# Nanobody substitutions against Arabidopsis SUV3

The target is the mitochondrial DExH-box ATP-dependent RNA helicase DExH16 (SUV3) from Arabidopsis thaliana.

Target sequence: LVEDILKVTGDDVEVHTYERLSPLVPLKVPVSSVSSIKTGDCLVTFSRKDIYAYKKTIERAGKHLCSVVYGSLPPETRTAQATRFNDETNDFDVLVASDAIGMGLNLNISRIIFSTLQKYDGSETRDLTVSEIKQIAGRAGRFQSKFPIGEVTCLHKEDLPLLHSSLKSPSPILERAGLFPTFDLLS

Starting nanobody, numbered sequentially: DVQLVESGGGLVQPGGSLRLSCAASGFTFSEYDVGWFRQAPGKEREFIGAISWSGYDTYYAVSEKGRFTISRDNSKNTLYLQMNSLRPEDTAVYYCAAGEYSDYLDFEYDYWGQGTLVTVSS

The two are predicted to dock like this:
């Protein structure tokens, strides 16, 4: 939301467009090595087996511990995992998760890293849609959070073209931001 | 020689408790994820719970939430399962297992014990 517009206009304070309040930066370089994992990373994958495999790989490097989030976790457990990830006082500073990261959790994610841009949907393995990519990537960075600027990339360089083209594709929210230059003038 | 040896099984009345142990040797226990499984006669092997190599994370089958507690002591190369509020449906052979890269739930464990029988009966 664009709260600064509300301040400027005074008694006519209605903001009729909604856009992401924090910037999202698509990175040009993949995360090819465990040594490139950093605090606030969320590695996204689409199977429970891969979640735990990546968790162990990251943790064995000795710099980070990982919380996990996926759809079949009980709600209380998902909340506890999210709380542990957000807690700055421990070493659980990396998240490994499925697309369930949008299920109403408050997650202070700095960078989204796609392990793959494909998922099994119950009948076939398919590419993620543009909408799915945007929804997942948009979880990086949050207004008034520890990580106000969100980053997004992939594990594999081969996935970067699809990621970047998907983030450039129009959406109702992105079209409003791109078609109304007044947001740029008021920013 | 790799060994996982379960102990602590036996006969217990409904509502009772048992503590199972799994003594490990022949590999670097502290580098392995470890878990408990069980198999009743005529049934598929069933995941009970697991604990990560570091001991920081525990995982439980939904059906066992709140009754069973898994723990490990890396200094003694031992995995434990505390079972409370036992029911006749808990009667099974209980197995411990160890995996270097297991996901805990898909049964891709490298090493398995021979099992210990738990019988819950009046």
């Amino acid at each position: 939301l664009v709260e600064d517009i509300l301040k400027v206009t005074g008694d006519d304070v209605e903001v009729h467009t909604y856009e992401r309040l924090s910037p999202l930066v698509p990175l040009k370089v993949p995360v090819s090595s465990v040594s490139s994992i950093k605090t606030g990373d969320c590695l996204v994958t689409f199977s429970r087996k891969d979640i735990y495999a990546y968790k162990k790989t990251i943790e064995r490097a000795g710099k980070h511990l990982c919380s996990v989030v996926y759809g079949s976790l009980p709600p209380e457990t998902r909340t506890a995992q999210a709380t542990r990830f957000n807690d700055e006082t421990n070493d659980f500073d990396v998240l490994v998760a499925s697309d369930a990261i949008g299920m109403g959790l408050n997650l202070n994610i700095s960078r989204i890293i796609f392990s793959t841009l494909q998922k099994y949907d119950g009948s076939e393995t398919r590419d993620l849609t543009v909408s799915e990519i945007k929804q997942i990537a948009g979880r990086a960075g949050r207004f008034q959070s520890k990580f106000p600027i969100g980053e997004v990339t992939c594990l594999h360089k081969e996935d970067l073209p699809l990621l970047h083209s998907s983030l450039k594709s129009p959406s109702p929210i992105l079209e409003r931001a791109g078609l109304f230059p007044t947001f740029d003038l008021l920013s | 020689d790799v060994q996982l040896v379960e102990s602590g099984g036996g006969l217990v009345q409904p509502g009772g408790s048992l503590r199972l142990s799994c003594a490990a040797s022949g590999f670097t226990f502290s580098e392995y994820d470890v878990g408990w499984f069980r198999q009743a006669p005529g049934k598929e092997r069933e995941f009970i719970g697991a604990i990560s190599w570091s001991g920081y994370d525990t995982y439980y089958a939904v059906s066992e939430k709140g009754r069973f507690t898994i723990s490990r002591d890396n200094s003694k190369n031992t995995l434990y399962l505390q079972m409370n509020s036992l029911r006749p449906e808990d009667t099974a052979v209980y197995y411990c297992a160890a995996g270097e890269y297991s996901d805990y739930l898909d049964f891709e464990y490298d090493y398995w014990g021979q099992g210990t029988l738990v019988t819950v009966s009046s």

All structures and binding outcomes here are computed, so experiments might disagree.

## CDR3 and its neighbors

The first candidate changes binder Tyr104 to Trp in CDR3, starting from a design with no reliable pose. As for this larger ring, predicted binding ends up just as poor. There is still no dependable interface, and the starting design remains the incumbent.

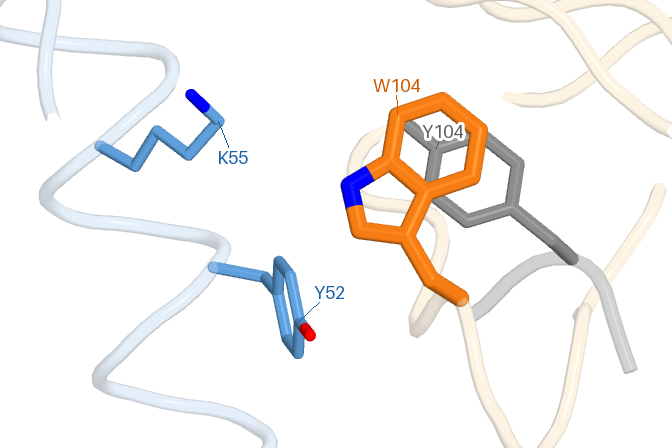
Tyr104 to Trp near target Tyr52 and Lys55, with the old binder overlaid on the new pose (old side chain gray, new orange, target blue). These views use one predicted model apiece and draw its polar contacts as dashes; the text goes by what most predictions agree on, which may be fewer bonds.

Next come Asp33 to Tyr, Asp103 to Glu and Tyr104 to Pro: modelled binding stays at the same low level. The pose remains unresolved, so nothing carries forward.

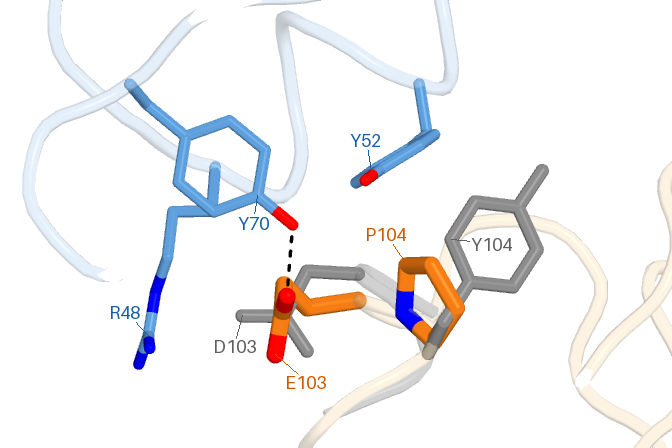
Asp103 to Glu and Tyr104 to Pro, overlaid near target Arg48, Tyr52 and Tyr70.

If only Asp103 to Glu and Tyr104 to Pro are introduced, the target gains a tighter predicted partner, and both are kept. Glu103 forms a salt bridge with target Arg48, and both new residues rest against target Tyr52. The previous candidate differs only by Tyr33, suggesting that a bulky ring there obstructs this arrangement.

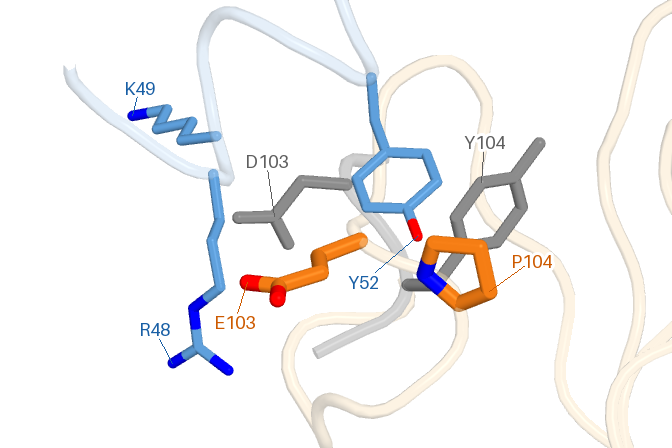
Asp103 to Glu and Tyr104 to Pro beside target Arg48, Lys49 and Tyr52.

Binder Asp33 grazes target Lys56, Tyr56 lies against target Leu65, and Pro104 meets target Tyr52. In the event of Asp33 to Glu, Tyr56 to Ile and Pro104 to Trp, affinity is expected to decrease. The pose becomes uncertain, perhaps because two packing contacts are reshaped at once.

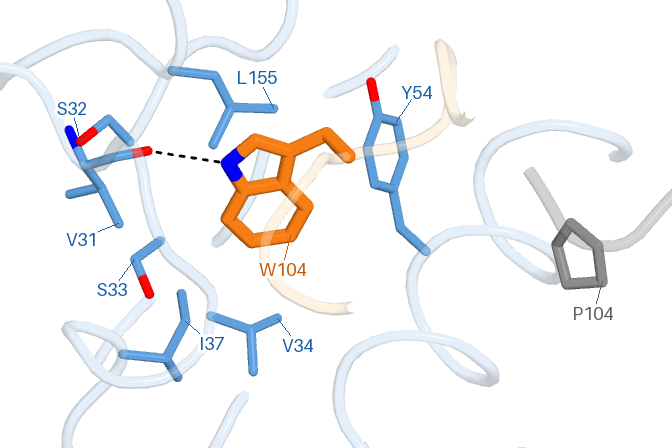
Pro104 to Trp, overlaid near target Val31, Val34, Ile37, Tyr54 and Leu155.

Besides its contacts through Glu103 and Pro104, the incumbent brushes target Tyr70 with Leu105. With Glu103 to Asp, Pro104 to Thr and Leu105 to Tyr applied, predicted binding is reduced. No trustworthy pose remains, possibly because this version of the loop relies on proline's rigidity.

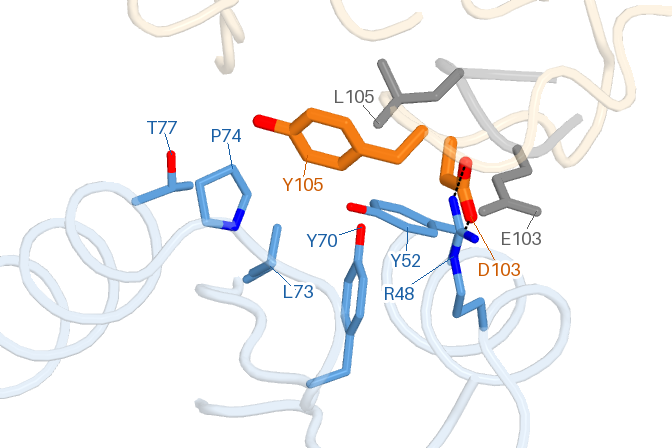
Glu103 to Asp and Leu105 to Tyr near target Arg48, Tyr52, Tyr70 and Leu73.

A related candidate repeats Glu103 to Asp and Pro104 to Thr, now with Leu105 to Met. As for this combination, the binder ends up binding worse than the incumbent in the model. Flexible methionine also leaves the pose unresolved, casting suspicion on the shared substitutions, although losing leucine could matter too.

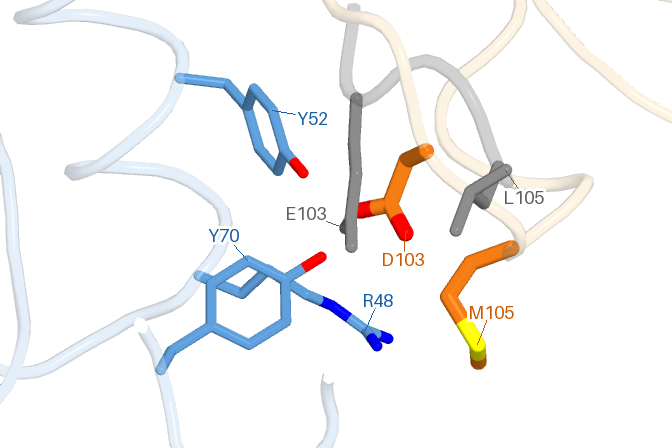
Glu103 to Asp and Leu105 to Met near target Arg48, Tyr52 and Tyr70.

The next candidate combines Asp33 to Glu, Tyr59 to Trp, Glu103 to Asp, Pro104 to Tyr and Tyr109 to Ser. Of the old residues, only Glu103 and Pro104 make substantial contact, around target Arg48 and Tyr52. Predicted binding improves greatly over the incumbent, and all five are kept.

In a shifted pose, Asp103 retains the salt bridge, while Tyr104 lies against target Leu73 and Thr77 and hydrogen-bonds to target Gln81. Yet both are simply the starting residues restored. The advantage over the start must therefore involve Glu33, Trp59 or Ser109, whose scant contacts do not explain it.

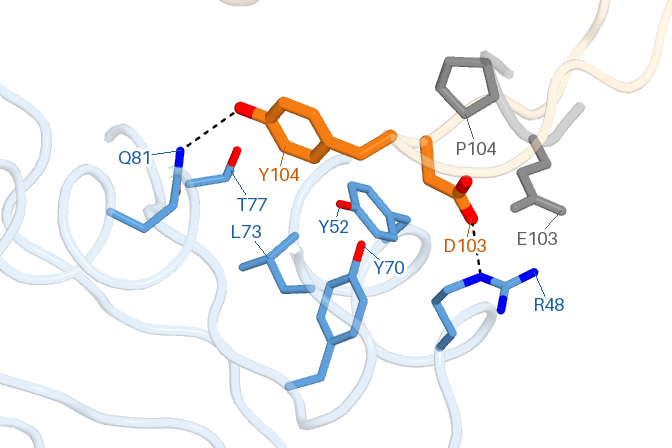
Glu103 to Asp and Pro104 to Tyr, overlaid near target Arg48, Tyr52, Leu73, Thr77 and Gln81.

Binder Ser102 now skims target Tyr52, and Leu105 leans on target Arg48. Ser102 to Gln and Leu105 to Glu: computed binding deteriorates. Gln102 makes only glancing contacts, Glu105 makes no lasting one, and binder Asp106 loses its salt bridge to target Arg48. Another acid in this acidic loop seems a poor trade for leucine's packing.

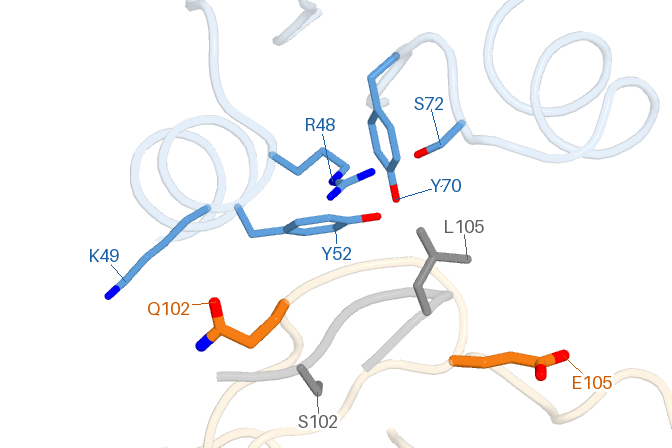
Ser102 to Gln and Leu105 to Glu near target Arg48, Lys49, Tyr52 and Tyr70.

## CDR2 alongside CDR1 and CDR3

Binder Trp53 covers target Lys56, Glu59 and Arg60, while Asp57 pairs with target Lys55 and Arg84, and Asp103 with target Arg48. If Trp53 to Asn, Asp57 to Val and Asp103 to Gln are introduced, the binder is predicted to be a far looser partner. It has no reliable pose, plausibly because a broad ring and the charges behind those salt bridges disappear together.

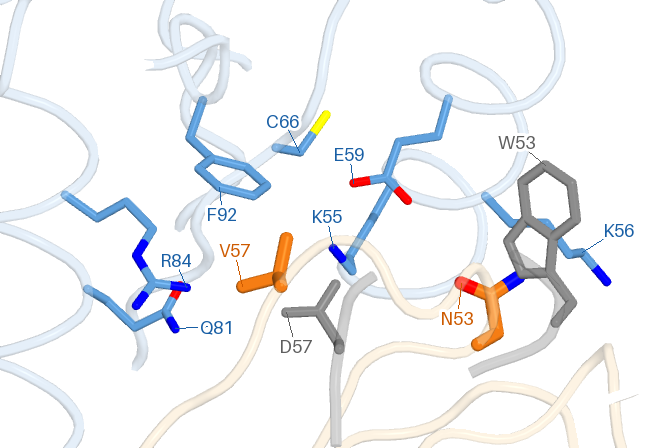
Asp57 to Val and Trp53 to Asn near target Lys55, Lys56, Glu59 and Arg84.

Binder Ser30 has no lasting contact, Glu33 and Ser54 only graze the target, and Tyr56 rests on target Leu65. In the event of Ser30 to Asp, Glu33 to Asp, Ser54 to Tyr and Tyr56 to Arg, affinity is expected to increase, making this the incumbent.

Tyr54 hydrogen-bonds to target Lys55 and fits against target Glu59, Leu65 and Phe92, while Arg56 forms a salt bridge with target Asp91. Neither new aspartate holds a contact, so the CDR2 pair is the likelier source of the gain, though neither substitution is tested alone.

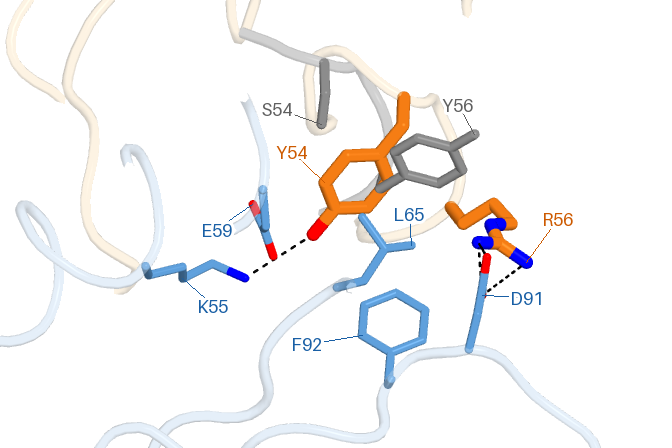
Ser54 to Tyr and Tyr56 to Arg near target Lys55, Glu59, Leu65, Asp91 and Phe92.

Binder Tyr104 now nestles among target Tyr52, Val68 and Leu73, hydrogen-bonding to target Gln81 and Arg84. With Tyr54 to Ile and Tyr104 to Val applied, modelled binding is reduced. The pose shifts, Ile54 just reaches target Leu65, and Val104 loses steady contact. These branched side chains probably lack the reach and hydrogen bonding the sites favor.

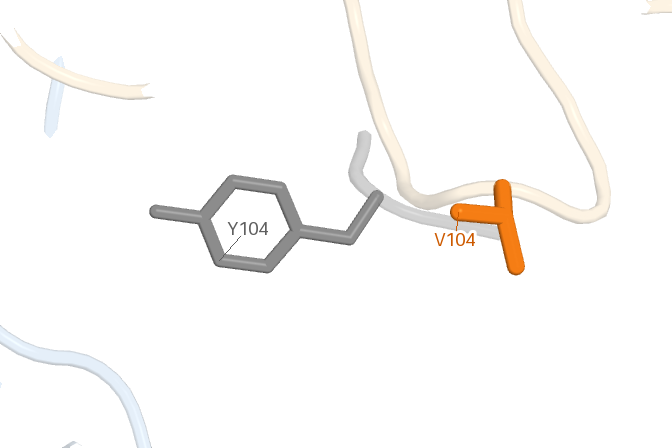
Tyr104 to Val, overlaid, with no target residue near enough to draw.

Binder Tyr101 lies on target Ala53 and Lys56, and Asp103 still pairs with target Arg48. As for Tyr101 to Met with Asp103 to Val, predicted binding ends up far worse. The nanobody adopts a different pose, with Val103 against target Leu24, Pro26 and Leu167 and a backbone hydrogen bond between Met101 and target Lys168. Losing the acid and the ring together may unmoor CDR3.

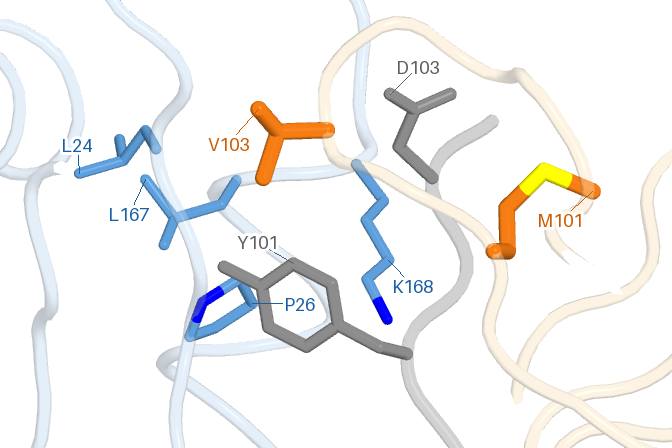
Asp103 to Val and Tyr101 to Met, overlaid near target Leu24, Pro26, Leu167 and Lys168.

Binder Tyr54 touches target Lys55, Glu59, Leu65 and Phe92, whereas Gly99 has no regular partner. Tyr54 to His and Gly99 to Ser: predicted binding improves, and both carry forward. His54 keeps the packing against target Glu59 and Leu65 and hydrogen-bonds to that glutamate, while Ser99 merely brushes target Lys56. Binder Arg56 also settles onto target Leu65, perhaps given room by the smaller ring.

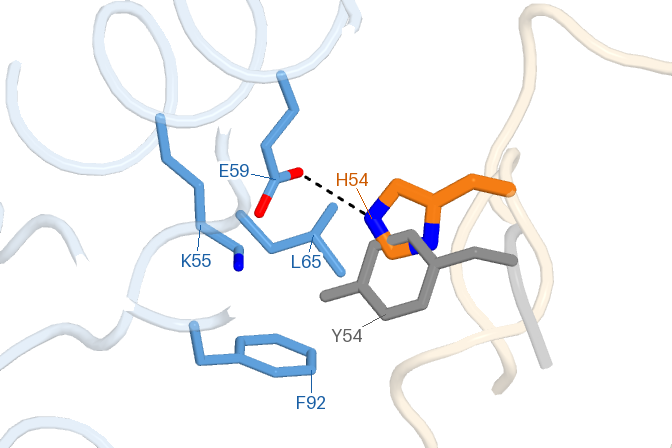
Tyr54 to His near target Lys55, Glu59, Leu65 and Phe92.

Binder Glu31 makes backbone hydrogen bonds with target Lys56 and Arg60, and His54 bonds to target Glu59. If Glu31 to Trp and His54 to Met are introduced, the model gives a much looser partner. Trp31 keeps only the contacts with target Arg60, and Met54 scarcely reaches target Leu65. As with isoleucine earlier, losing the polar ring at 54 is a plausible cost, though Trp31 may contribute.

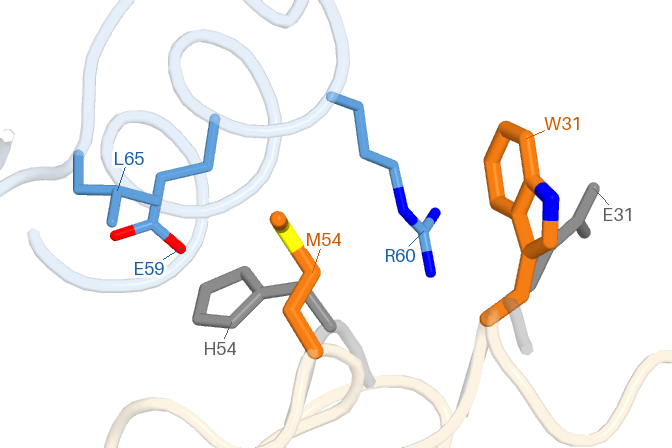
Glu31 to Trp and His54 to Met near target Glu59, Arg60 and Leu65.

## Flanks and centers of CDR2 and CDR3

Binder Ser52 and Glu108 have no sustained contact, and Ser99 only skims target Lys56. In the event of Ser52 to Thr, Ser99 to Gly and Glu108 to Gln, affinity is expected to increase, and all three are kept. None of the new residues steadily touches the target, so the contacts leave this gain unexplained.

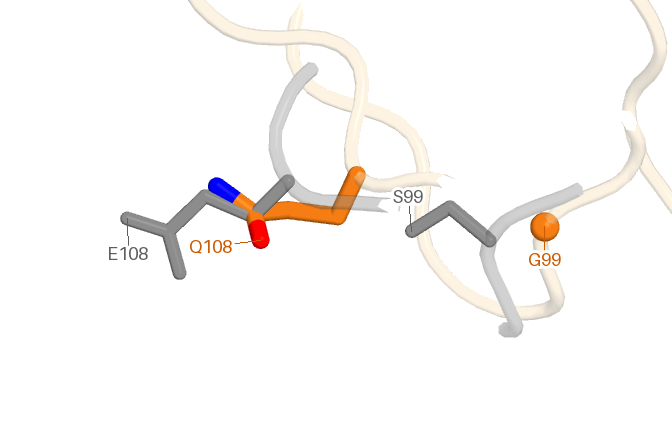
Ser99 to Gly and Glu108 to Gln, with no target residue near enough to draw.

Binder Asp57 still bridges target Lys55 and Arg84, and Asp103 holds target Arg48. With Asp57 to Gln and Asp103 to Tyr applied, predicted binding is sharply reduced. Gln57 hydrogen-bonds to target Lys55 and Tyr103 lies against target Lys49 and Tyr52, but these neutral contacts apparently cannot replace the salt bridges.

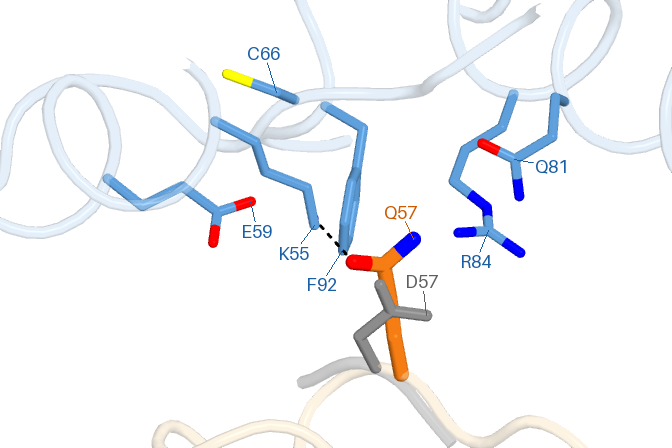
Asp57 to Gln near target Lys55, Glu59, Arg84 and Phe92.

Another candidate pairs Asp103 to Tyr with Tyr104 to Leu, replacing the acid at target Arg48 and the ring against target Tyr52, Val68 and Gln81. As for this pair, computed binding ends up worse. The pose shifts, Tyr103 meets target Lys49, and Leu104 finds no stable contact. Keeping Asp57 seems insufficient when CDR3 loses both that salt bridge and the ring at 104.

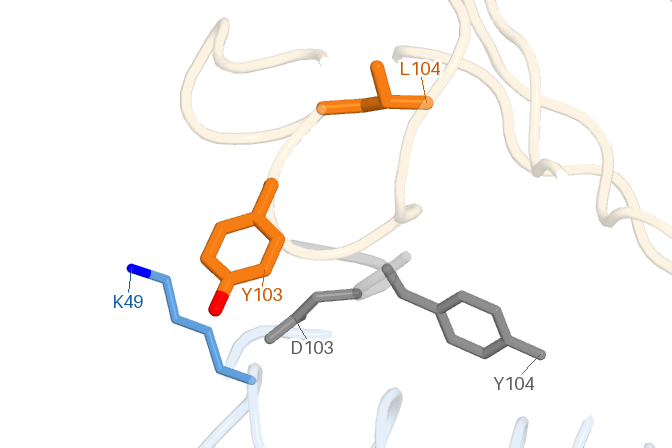
Tyr104 to Leu and Asp103 to Tyr, overlaid near target Lys49.

## The whole interface

The best design overall is the incumbent established by Ser52 to Thr, Ser99 to Gly and Glu108 to Gln. It has a confidently modelled interface and far better predicted binding than the start, from which it differs by Asp30, Thr52, His54, Arg56, Trp59, Gln108 and Ser109.

Final sequence: DVQLVESGGGLVQPGGSLRLSCAASGFTFDEYDVGWFRQAPGKEREFIGAITWHGRDTWYAVSEKGRFTISRDNSKNTLYLQMNSLRPEDTAVYYCAAGEYSDYLDFQSDYWGQGTLVTVSS

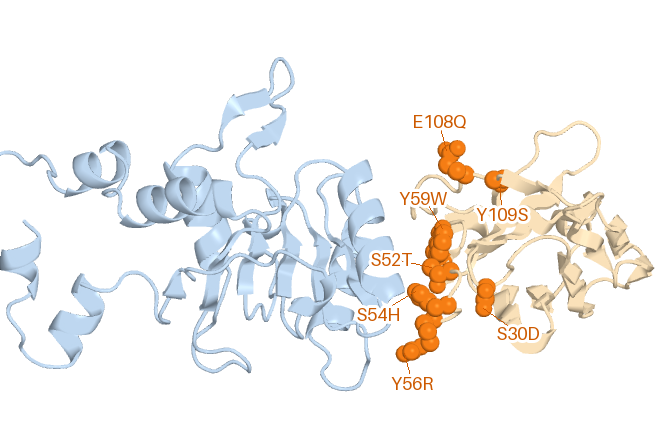
The final complex, with the target pale blue, the binder pale orange and substituted side chains as orange spheres.

The predictions favor acids facing the target's basic residues: Asp57 at target Lys55 and Arg84, and Asp103 at target Arg48, where Glu can also pair. They favor Tyr104 for combined packing and hydrogen bonding, and Leu105 against target Arg48 and the target loop from Tyr70 to Pro74.

In CDR2, the preferred arrangement has broad Trp53 over target Glu59 and Arg60, a polar ring such as His54 at target Glu59 and Leu65, and Arg56 at target Asp91. Binder Glu31 and Glu100 add backbone hydrogen bonds.

The predictions argue against neutralizing binder positions 57 and 103, replacing the rings at 54 and 104 with aliphatic side chains, or putting tyrosine at 33 or an acid at 105. Most of these lessons come from combined substitutions, so the overall pattern is firmer than any single residue's share in it.